Antibody Fv variants against an XRE family transcriptional regulator from Paenibacillaceae

Target, an XRE family transcriptional regulator from Paenibacillaceae: MSLGSRIKELRLKRNFTQQDMADRLTMGRSNFGHIENDRVTPTSEDLQTLADILKTSTDYLLGRTDDPEQINSRNGIEDTPEIRAIQRAARNMSSNDQKKMLNMIKAAFEEAFSEDD

Starting antibody Fv, with heavy chain (HC) and light chain (LC) each numbered sequentially from its first residue: VH: EVQLQESGPSLVKPSQTLSLTCSVTGDSITDDLWSWIRKFPGNKLEYMGYIFNSRNKNYHPSLKSRISITRDTSKNQHYLQLSSVTTEDTATYYCANGGRAYWGEGTLVTVSA VL: DIVLTQSPATLSVTPGDSVSLSCRASQSVDEFLHWYQQKSHESPRLLIKYRSALESGIPSRFSGSGSGTDFTLSINSVETEDFGMYFCQQNFGSTTTFGGGTKLEIK

Every structure and binding outcome described here is computed; none has been measured in a laboratory.

1. The first mutant combines HC N56K, in CDR-H2, with LC E31L, in CDR-L1. In the starting design, HC N56 rests against target M1, and LC E31 forms a salt bridge with target R24. Following these changes, the complex with the target is predicted to be much less stable, so the starting design remains the best design so far. The model does not place either new side chain reliably. A likely factor is that leucine, having no charge, cannot replace the salt bridge to R24, but the two changes are not separated.

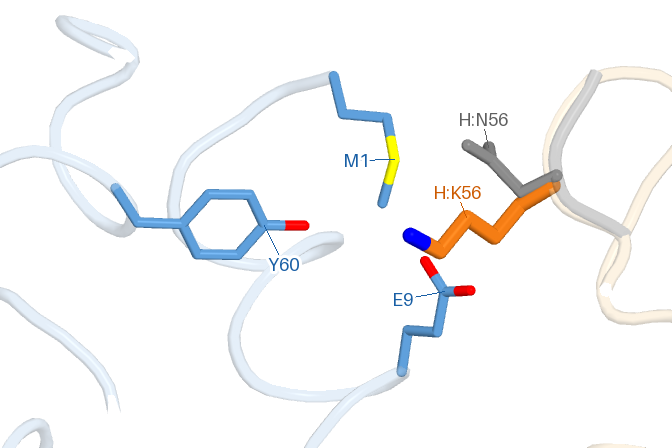
Close-up of HC N56K, laid onto the earlier design's pose, with the old side chain in gray, the new one in orange and target residues M1, E9 and Y60 in blue. Dashes in these pictures mark polar contacts in a single prediction; the text goes by what most predictions agree on, which may be fewer bonds.

2. This mutant again starts from the original sequence and carries LC E31R in CDR-L1 and LC Y50S in CDR-L2. LC E31 pairs with target R24. LC Y50 lies against target N15 and F16, with side-chain hydrogen bonds to their backbone and to target D20. The grip of the double variant on the target is predicted to loosen, and the starting design is kept. Neither new side chain has a dependable position. Arginine would bring positive charge towards the positive R24, and serine lacks the aromatic ring of tyrosine; either loss could contribute.

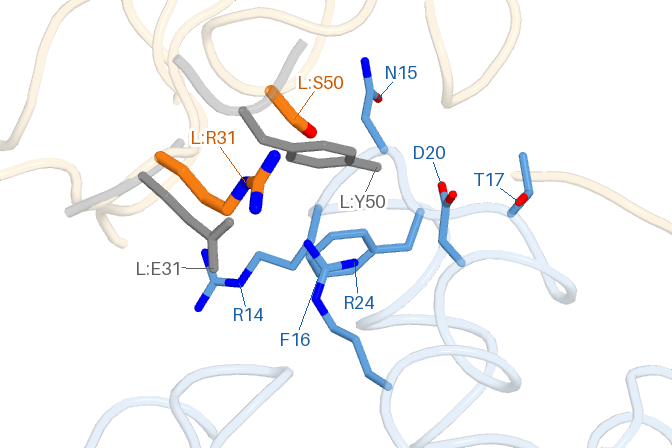
Close-up of LC Y50S and LC E31R with target residues R14, N15, F16, T17, D20 and R24.

3. Three changes come together here: HC L33S in CDR-H1, LC F32M in CDR-L1 and LC N91R in CDR-L3. HC L33 sits against target L12 and K13, and LC F32 against target R14, F16 and K55. LC N91 contacts target R14 and hydrogen-bonds to N15 and to the backbone of K13, while its own backbone bonds to R14. Binding to the target under this trio is predicted to be strongly impaired, and the starting design stays in place. The new side chains cannot be located with confidence. One plausible problem is the added arginine, whose charge matches that of K13 and R14, but no single change can be blamed.

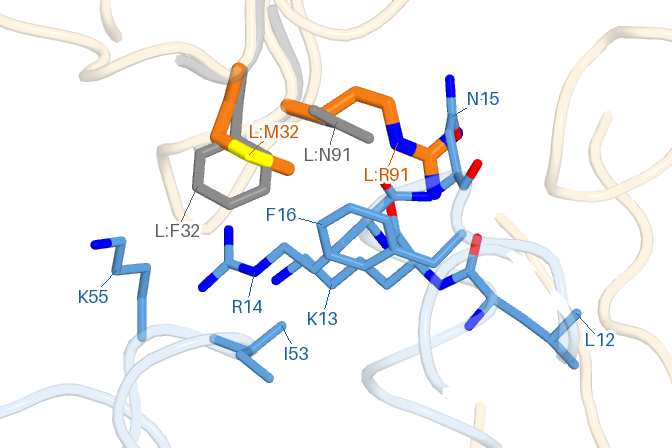
Close-up of LC N91R and LC F32M, laid onto the earlier design's pose, with target residues L12, K13, R14, N15, F16, I53 and K55.

4. A single change, HC N56S, returns to the CDR-H2 position whose asparagine touches target M1. Following HC N56S, the complex with the target is predicted to be more stable, and this mutant becomes the best design so far. S56 keeps the contact with M1 and adds a hydrogen bond to target E9. The likely reason is that a small, polar serine suits the acidic E9.

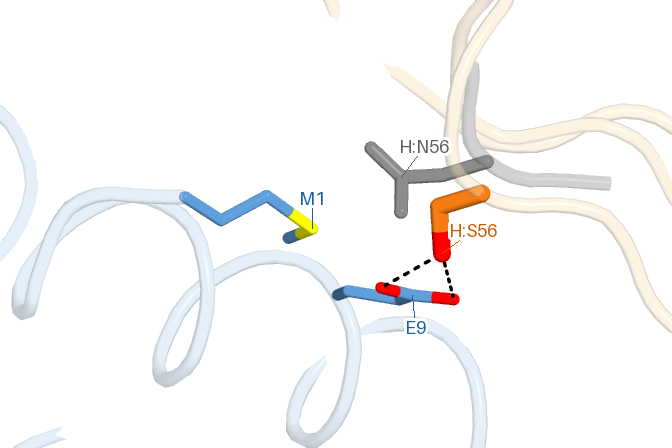
Close-up of HC N56S with target residues M1 and E9.

5. The next mutant adds HC R55E, in CDR-H2, and LC S94I, in CDR-L3. R55 has no steady contact with the target, and S94 only just reaches target K13 and E69. The grip of the variant on the target is predicted to tighten, and both changes are carried forward. E55 now lies against M1 and I94 against E69. The backbone of LC G93 gains a hydrogen bond to K13, while that of HC G99 loses one to N15. The larger isoleucine probably offers more surface than serine, though the share of each change is unknown.

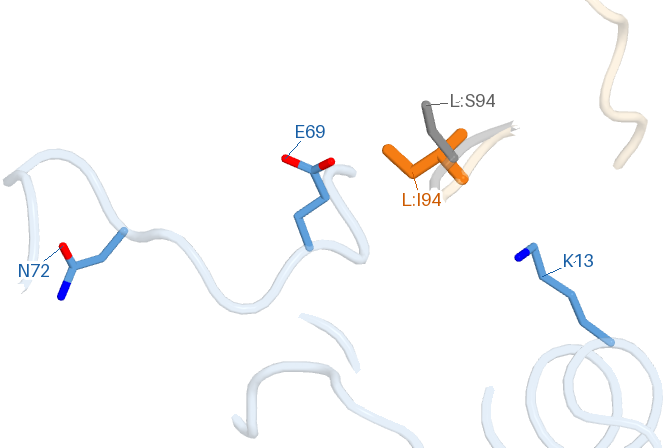
Close-up of LC S94I with target residues K13, E69 and N72.

6. Two aromatic residues of the light chain gain a hydroxyl: LC F32Y in CDR-L1 and LC F92Y in CDR-L3. F32 rests on target R14, F16 and K55; F92 covers K55, and its backbone bonds to R14. Binding to the target under this pair is predicted to be impaired, and the best design so far is unchanged. Both tyrosines keep the old contacts, and Y32 adds a hydrogen bond to the backbone of target I53. The backbones of HC G99 and LC I94 also gain bonds, to N15 and K13. These contacts do not explain the decline.

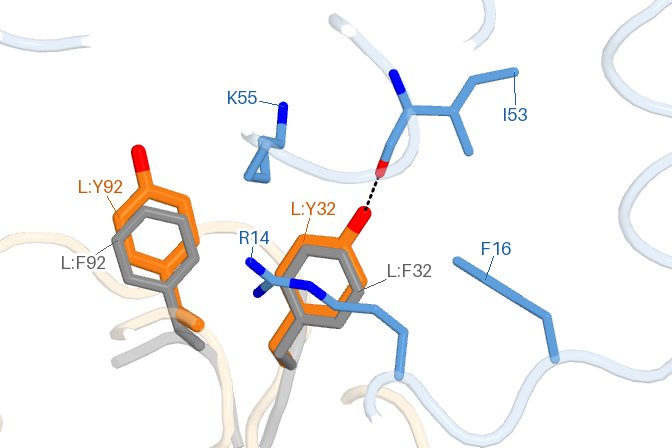
Close-up of LC F32Y and LC F92Y with target residues R14, F16, I53 and K55.

7. Three heavy-chain changes are made together: D32N in CDR-H1, S56N in CDR-H2 and G99S in CDR-H3. D32 grazes target L12, S56 contacts M1 and hydrogen-bonds to E9, and G99 lies at the edge of N15. Following these changes, the complex with the target is predicted to be much less stable, and none is kept. The three positions hold much the same contacts as before, including the bond from residue 56 to E9. HC R100 gains a hydrogen bond to N15, while HC E55 leaves M1. That one lost contact seems too little to account for so large a drop.

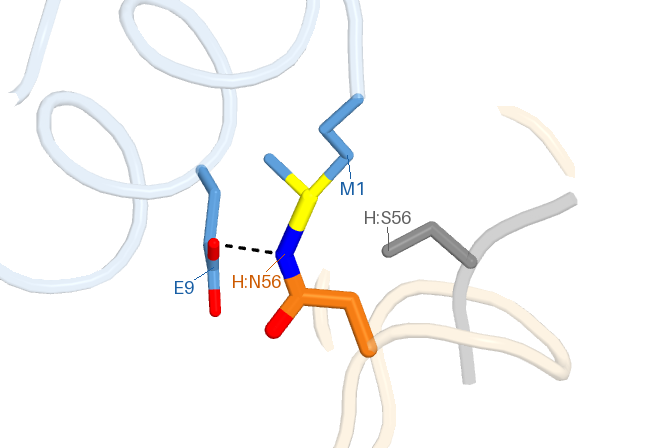
Close-up of HC S56N with target residues M1 and E9.

8. LC E31D shortens the acidic side chain in CDR-L1 that forms a salt bridge with target R24. The grip of the LC E31D variant on the target is predicted neither to tighten nor to loosen noticeably, and the best design so far keeps E31. D31 only just reaches R24, while the backbone of LC I94 gains a hydrogen bond to K13. Aspartate has the same charge as glutamate but a shorter reach, which fits the weaker contact; the new bond may offset it.

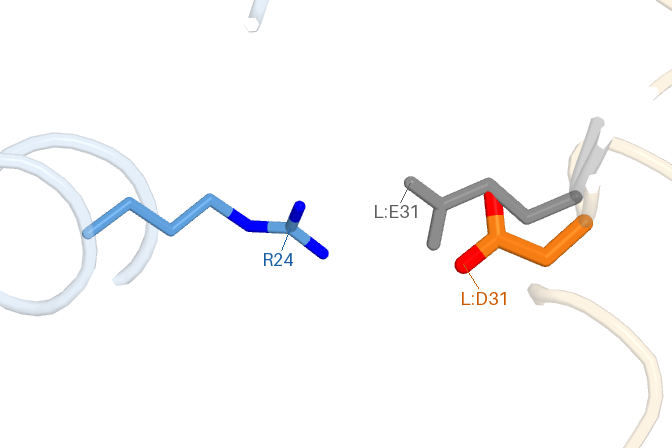
Close-up of LC E31D with target residue R24.

9. LC F32Y is now tested alone, at the CDR-L1 phenylalanine that touches target R14, F16 and K55. Binding to the target under LC F32Y is predicted to be impaired, so F32 remains. Y32 still meets F16 and K55 and hydrogen-bonds to the backbone of I53, but it no longer touches R14. Nearby, a backbone bond to K13 passes from LC G93 to LC I94. With contacts both won and lost, the model gives no clear reason for the result.

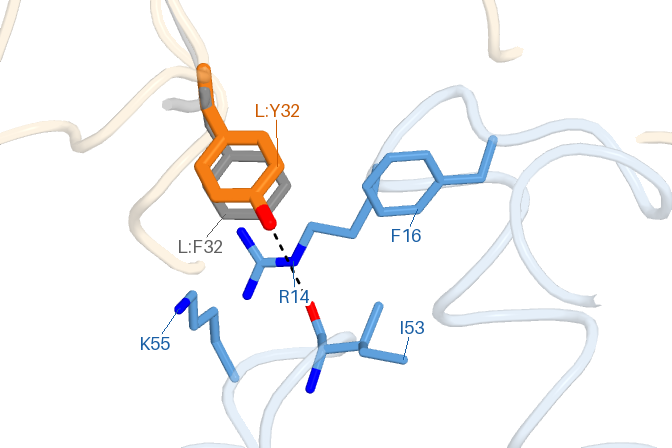
Close-up of LC F32Y with target residues R14, F16, I53 and K55.

10. HC T30E, in CDR-H1, is paired with LC F92Y, in CDR-L3. T30 scarcely meets target K8; F92 lies over K55, and its backbone bonds to R14. Following these changes, the complex with the target is predicted to be about equally stable, and the best design so far is left as it was. E30 comes no closer to K8 than threonine did, and Y92 repeats the contacts of F92. The unchanged contacts agree with the unchanged prediction: tyrosine keeps the aromatic ring, and the new acid finds no firm partner.

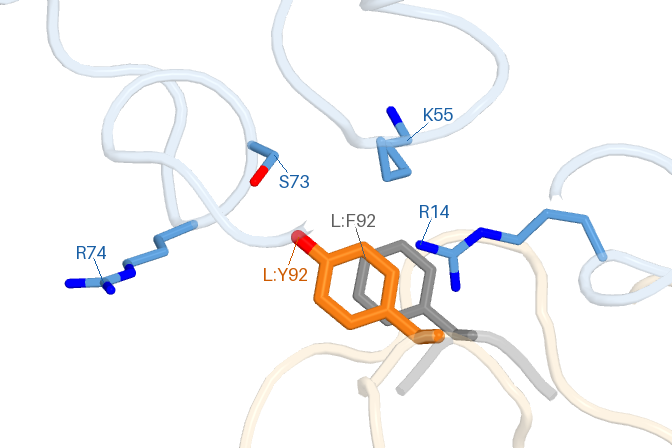
Close-up of LC F92Y with target residues R14, K55, S73 and R74.

11. HC S56N alone restores the original asparagine in CDR-H2, where S56 contacts M1 and hydrogen-bonds to E9. The grip of the HC S56N variant on the target is predicted to loosen, and S56 is retained. N56 still touches M1 but has no bond to E9. HC E55 also leaves M1, while HC R100 gains a hydrogen bond to N15. The missing bond to E9 is a likely contributor, although the asparagine in mutant 7 kept that bond in its model.

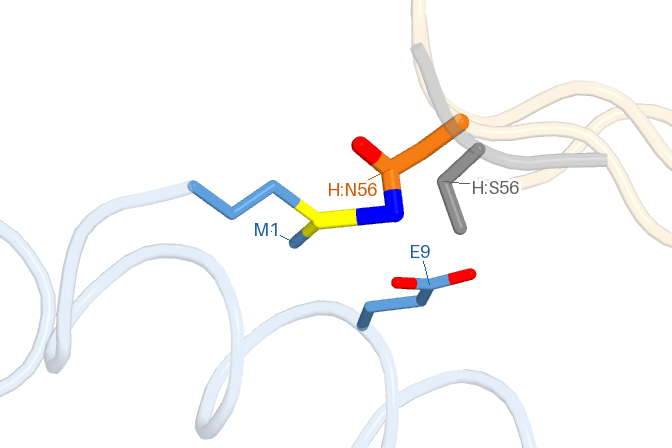
Close-up of HC S56N with target residues M1 and E9.

12. HC F52K replaces a CDR-H2 phenylalanine that spreads over target M1, S5, K8, E9 and L12. Binding to the target under HC F52K is predicted to be strongly impaired, and F52 stays. The whole binder settles in a different pose, in which K52 touches L12 and hydrogen-bonds to its backbone and to N15. A charged lysine probably cannot replace the broad nonpolar surface of the aromatic ring.

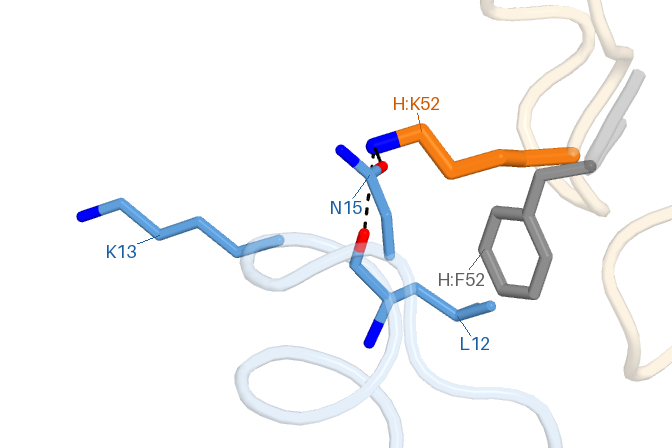
Close-up of HC F52K, with the old binder laid onto the new pose, and target residues L12, K13 and N15.

13. This mutant joins HC S54E, in CDR-H2, to LC F92Y and LC T96D, both in CDR-L3. S54 and T96 have no steady contact with the target; F92 touches K55 and bonds to R14 through its backbone. Following these changes, the complex with the target is predicted to be more stable, and all three are carried forward. D96 forms a salt bridge with K13, Y92 keeps the contacts of F92, and E54 still meets nothing. HC R100 now hydrogen-bonds to the backbone of K13, despite the like charge nearby, and the backbone of HC G99 bonds to N15, while that of LC G93 loses its bond to K13. The opposite charges of D96 and K13 offer the plainest explanation, but the changes are not tested apart.

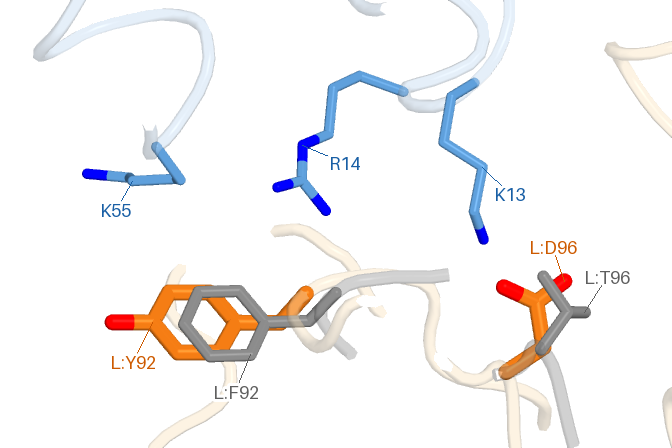
Close-up of LC F92Y and LC T96D with target residues K13, R14 and K55.

14. LC N91M alters the CDR-L3 asparagine whose side chain hydrogen-bonds to the backbone of target K13 and R14. The residue also touches R14 and bonds to it through its own backbone. The grip of the LC N91M variant on the target is predicted to stay about the same, and N91 is kept. M91 loses the side-chain bonds but retains the other contacts. HC Y47 now meets K13, LC H34 meets N15, and the backbone of LC I94 bonds to E69. These gains may make up for the polar contacts that methionine gives up.

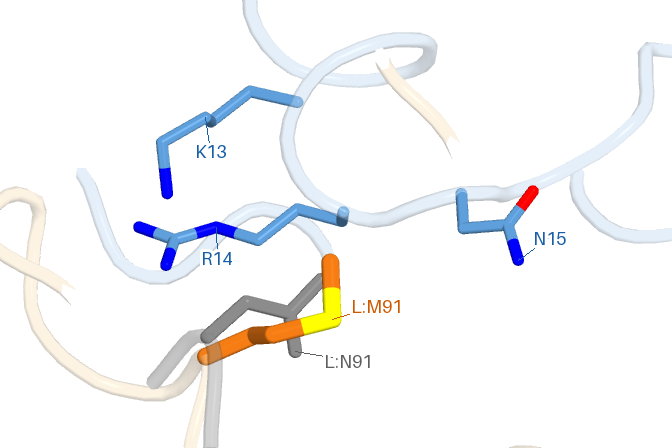
Close-up of LC N91M with target residues K13, R14 and N15.

15. The heavy chain takes Y50F and S56T, in CDR-H2, with G98S, in CDR-H3. Y50 touches E9 and K13 and hydrogen-bonds to E9; S56 contacts M1 and also bonds to E9; G98 skims L12 and K13. Binding to the target under this trio is predicted to be strongly impaired, and the best design so far stands. F50 meets only K13, T56 touches M1 and E9 without a hydrogen bond, and S98 rests on L12. HC G99 and HC R100 lose their bonds to N15 and K13, while the backbones of LC N91 and LC G93 gain bonds to K13. Losing both hydrogen bonds to the acidic E9 is a probable cause, though no change is isolated.

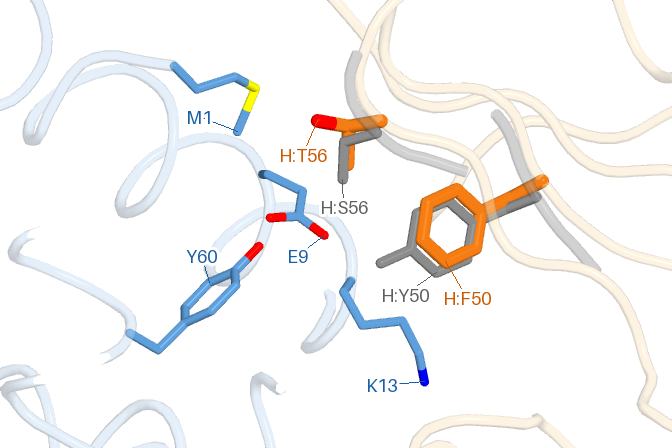
Close-up of HC S56T and HC Y50F with target residues M1, E9, K13 and Y60.

16. HC G99I, in CDR-H3, is combined with LC N91D, in CDR-L3. The backbone of G99 bonds to N15, and N91 holds K13 and R14 as described for mutant 14. Following these changes, the complex with the target is predicted to be less stable, and neither is kept. I99 retains the backbone bond and adds contact with N15. D91 still touches R14 and bonds to it through its backbone, but its side-chain hydrogen bonds are gone, and HC F52 loses L12. The lost polar contacts may matter, but the pair leaves this open.

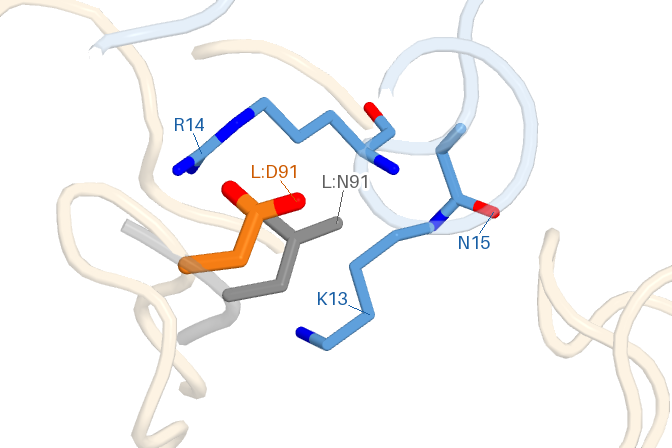
Close-up of LC N91D with target residues K13, R14 and N15.

17. LC E31D and LC F32Y, neighbours in CDR-L1, are now made together. E31 pairs with R24, and F32 lies against R14, F16 and K55. The grip of the double variant on the target is predicted to tighten, and both changes are carried forward. D31 keeps the salt bridge, while Y32 keeps all three contacts and hydrogen-bonds to the backbone of I53. HC Y47 meets K13, LC K49 pairs with D20, and the backbone of LC I94 bonds to E69; in exchange, HC F52 leaves L12 and LC Y50 leaves N15. Neither change helped alone in mutants 8 and 9, so the gain probably depends on their pairing or on the changes made since.

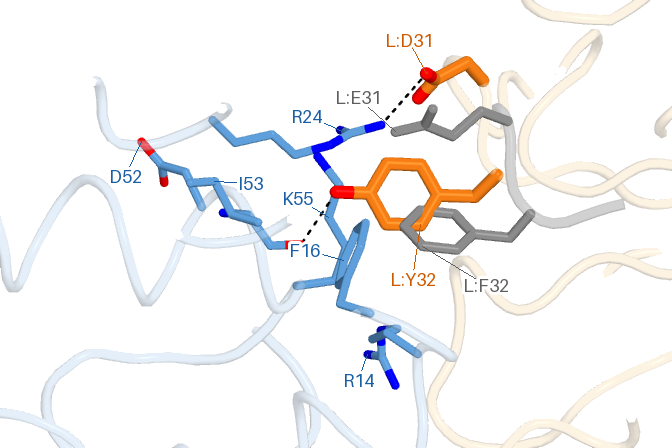
Close-up of LC F32Y and LC E31D with target residues R14, F16, R24, D52, I53 and K55.

18. This mutant carries HC G98W, in CDR-H3, LC K49H, in the framework, and LC I94Q, in CDR-L3. G98 brushes L12 and K13, and K49 forms a salt bridge with D20. I94 lies against P68 and E69, with backbone bonds to K13 and E69. Binding to the target under these changes is predicted to be strongly impaired, and none is kept. W98 contacts L12 and N15, H49 turns to N15, and Q94 keeps E69 but loses P68. New backbone bonds form from HC D31 to K8 and from LC Y92 and LC G93 to R14, yet HC Y47 leaves K13 and the salt bridges to D20 and K13 disappear. Those two lost charge pairs are a likely part of the cause.

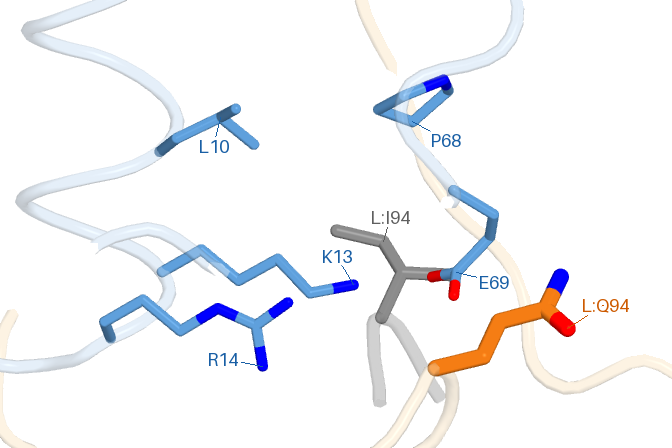
Close-up of LC I94Q with target residues L10, K13, R14, P68 and E69.

The best design overall is mutant 17, predicted to bind far better than the starting design. It carries HC S54E, R55E and N56S with LC E31D, F32Y, F92Y, S94I and T96D: VH: EVQLQESGPSLVKPSQTLSLTCSVTGDSITDDLWSWIRKFPGNKLEYMGYIFNEESKNYHPSLKSRISITRDTSKNQHYLQLSSVTTEDTATYYCANGGRAYWGEGTLVTVSA VL: DIVLTQSPATLSVTPGDSVSLSCRASQSVDDYLHWYQQKSHESPRLLIKYRSALESGIPSRFSGSGSGTDFTLSINSVETEDFGMYFCQQNYGITDTFGGGTKLEIK

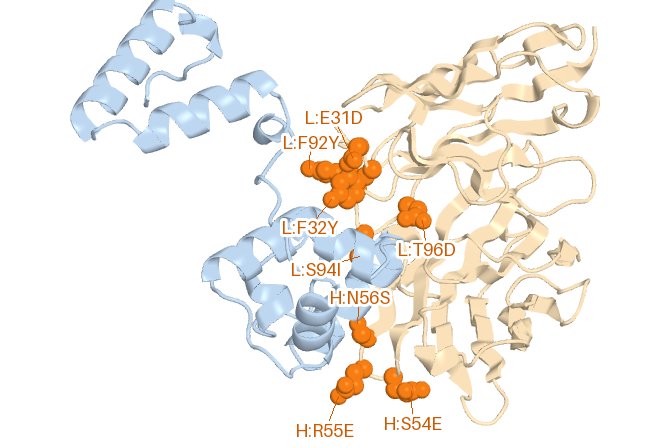
The whole final complex, with the target in pale blue, the binder in pale orange and the side chains that differ from the start as orange spheres.

The predictions favor a binder that matches the target's charges and covers its nonpolar patches. On the heavy chain, position 52 needs a broad aromatic side chain over M1, S5, K8 and E9; lysine there is strongly disfavored. Position 56 favors serine, which reaches both M1 and E9, over asparagine. Tyrosine at position 50 also bonds to E9, and leucine at position 33 covers L12 and K13, but their replacements were tested only within groups. On the light chain, acids at positions 30, 31 and 96 face the basic K55, R24 and K13, while lysine at position 49 faces the acidic D20. Position 32 calls for an aromatic ring, and whether tyrosine beats phenylalanine depends on the surrounding sequence. Position 92 accepts either ring, and a nonpolar isoleucine at position 94 suits P68 and E69. Position 91 tolerates methionine, whereas arginine and aspartate appear there only in weaker combinations. It seems prudent to avoid placing basic residues beside K13, R14 and R24, giving up the hydrogen bonds to E9, or enlarging the glycines at HC positions 98 and 99, though that last caution rests wholly on combined changes.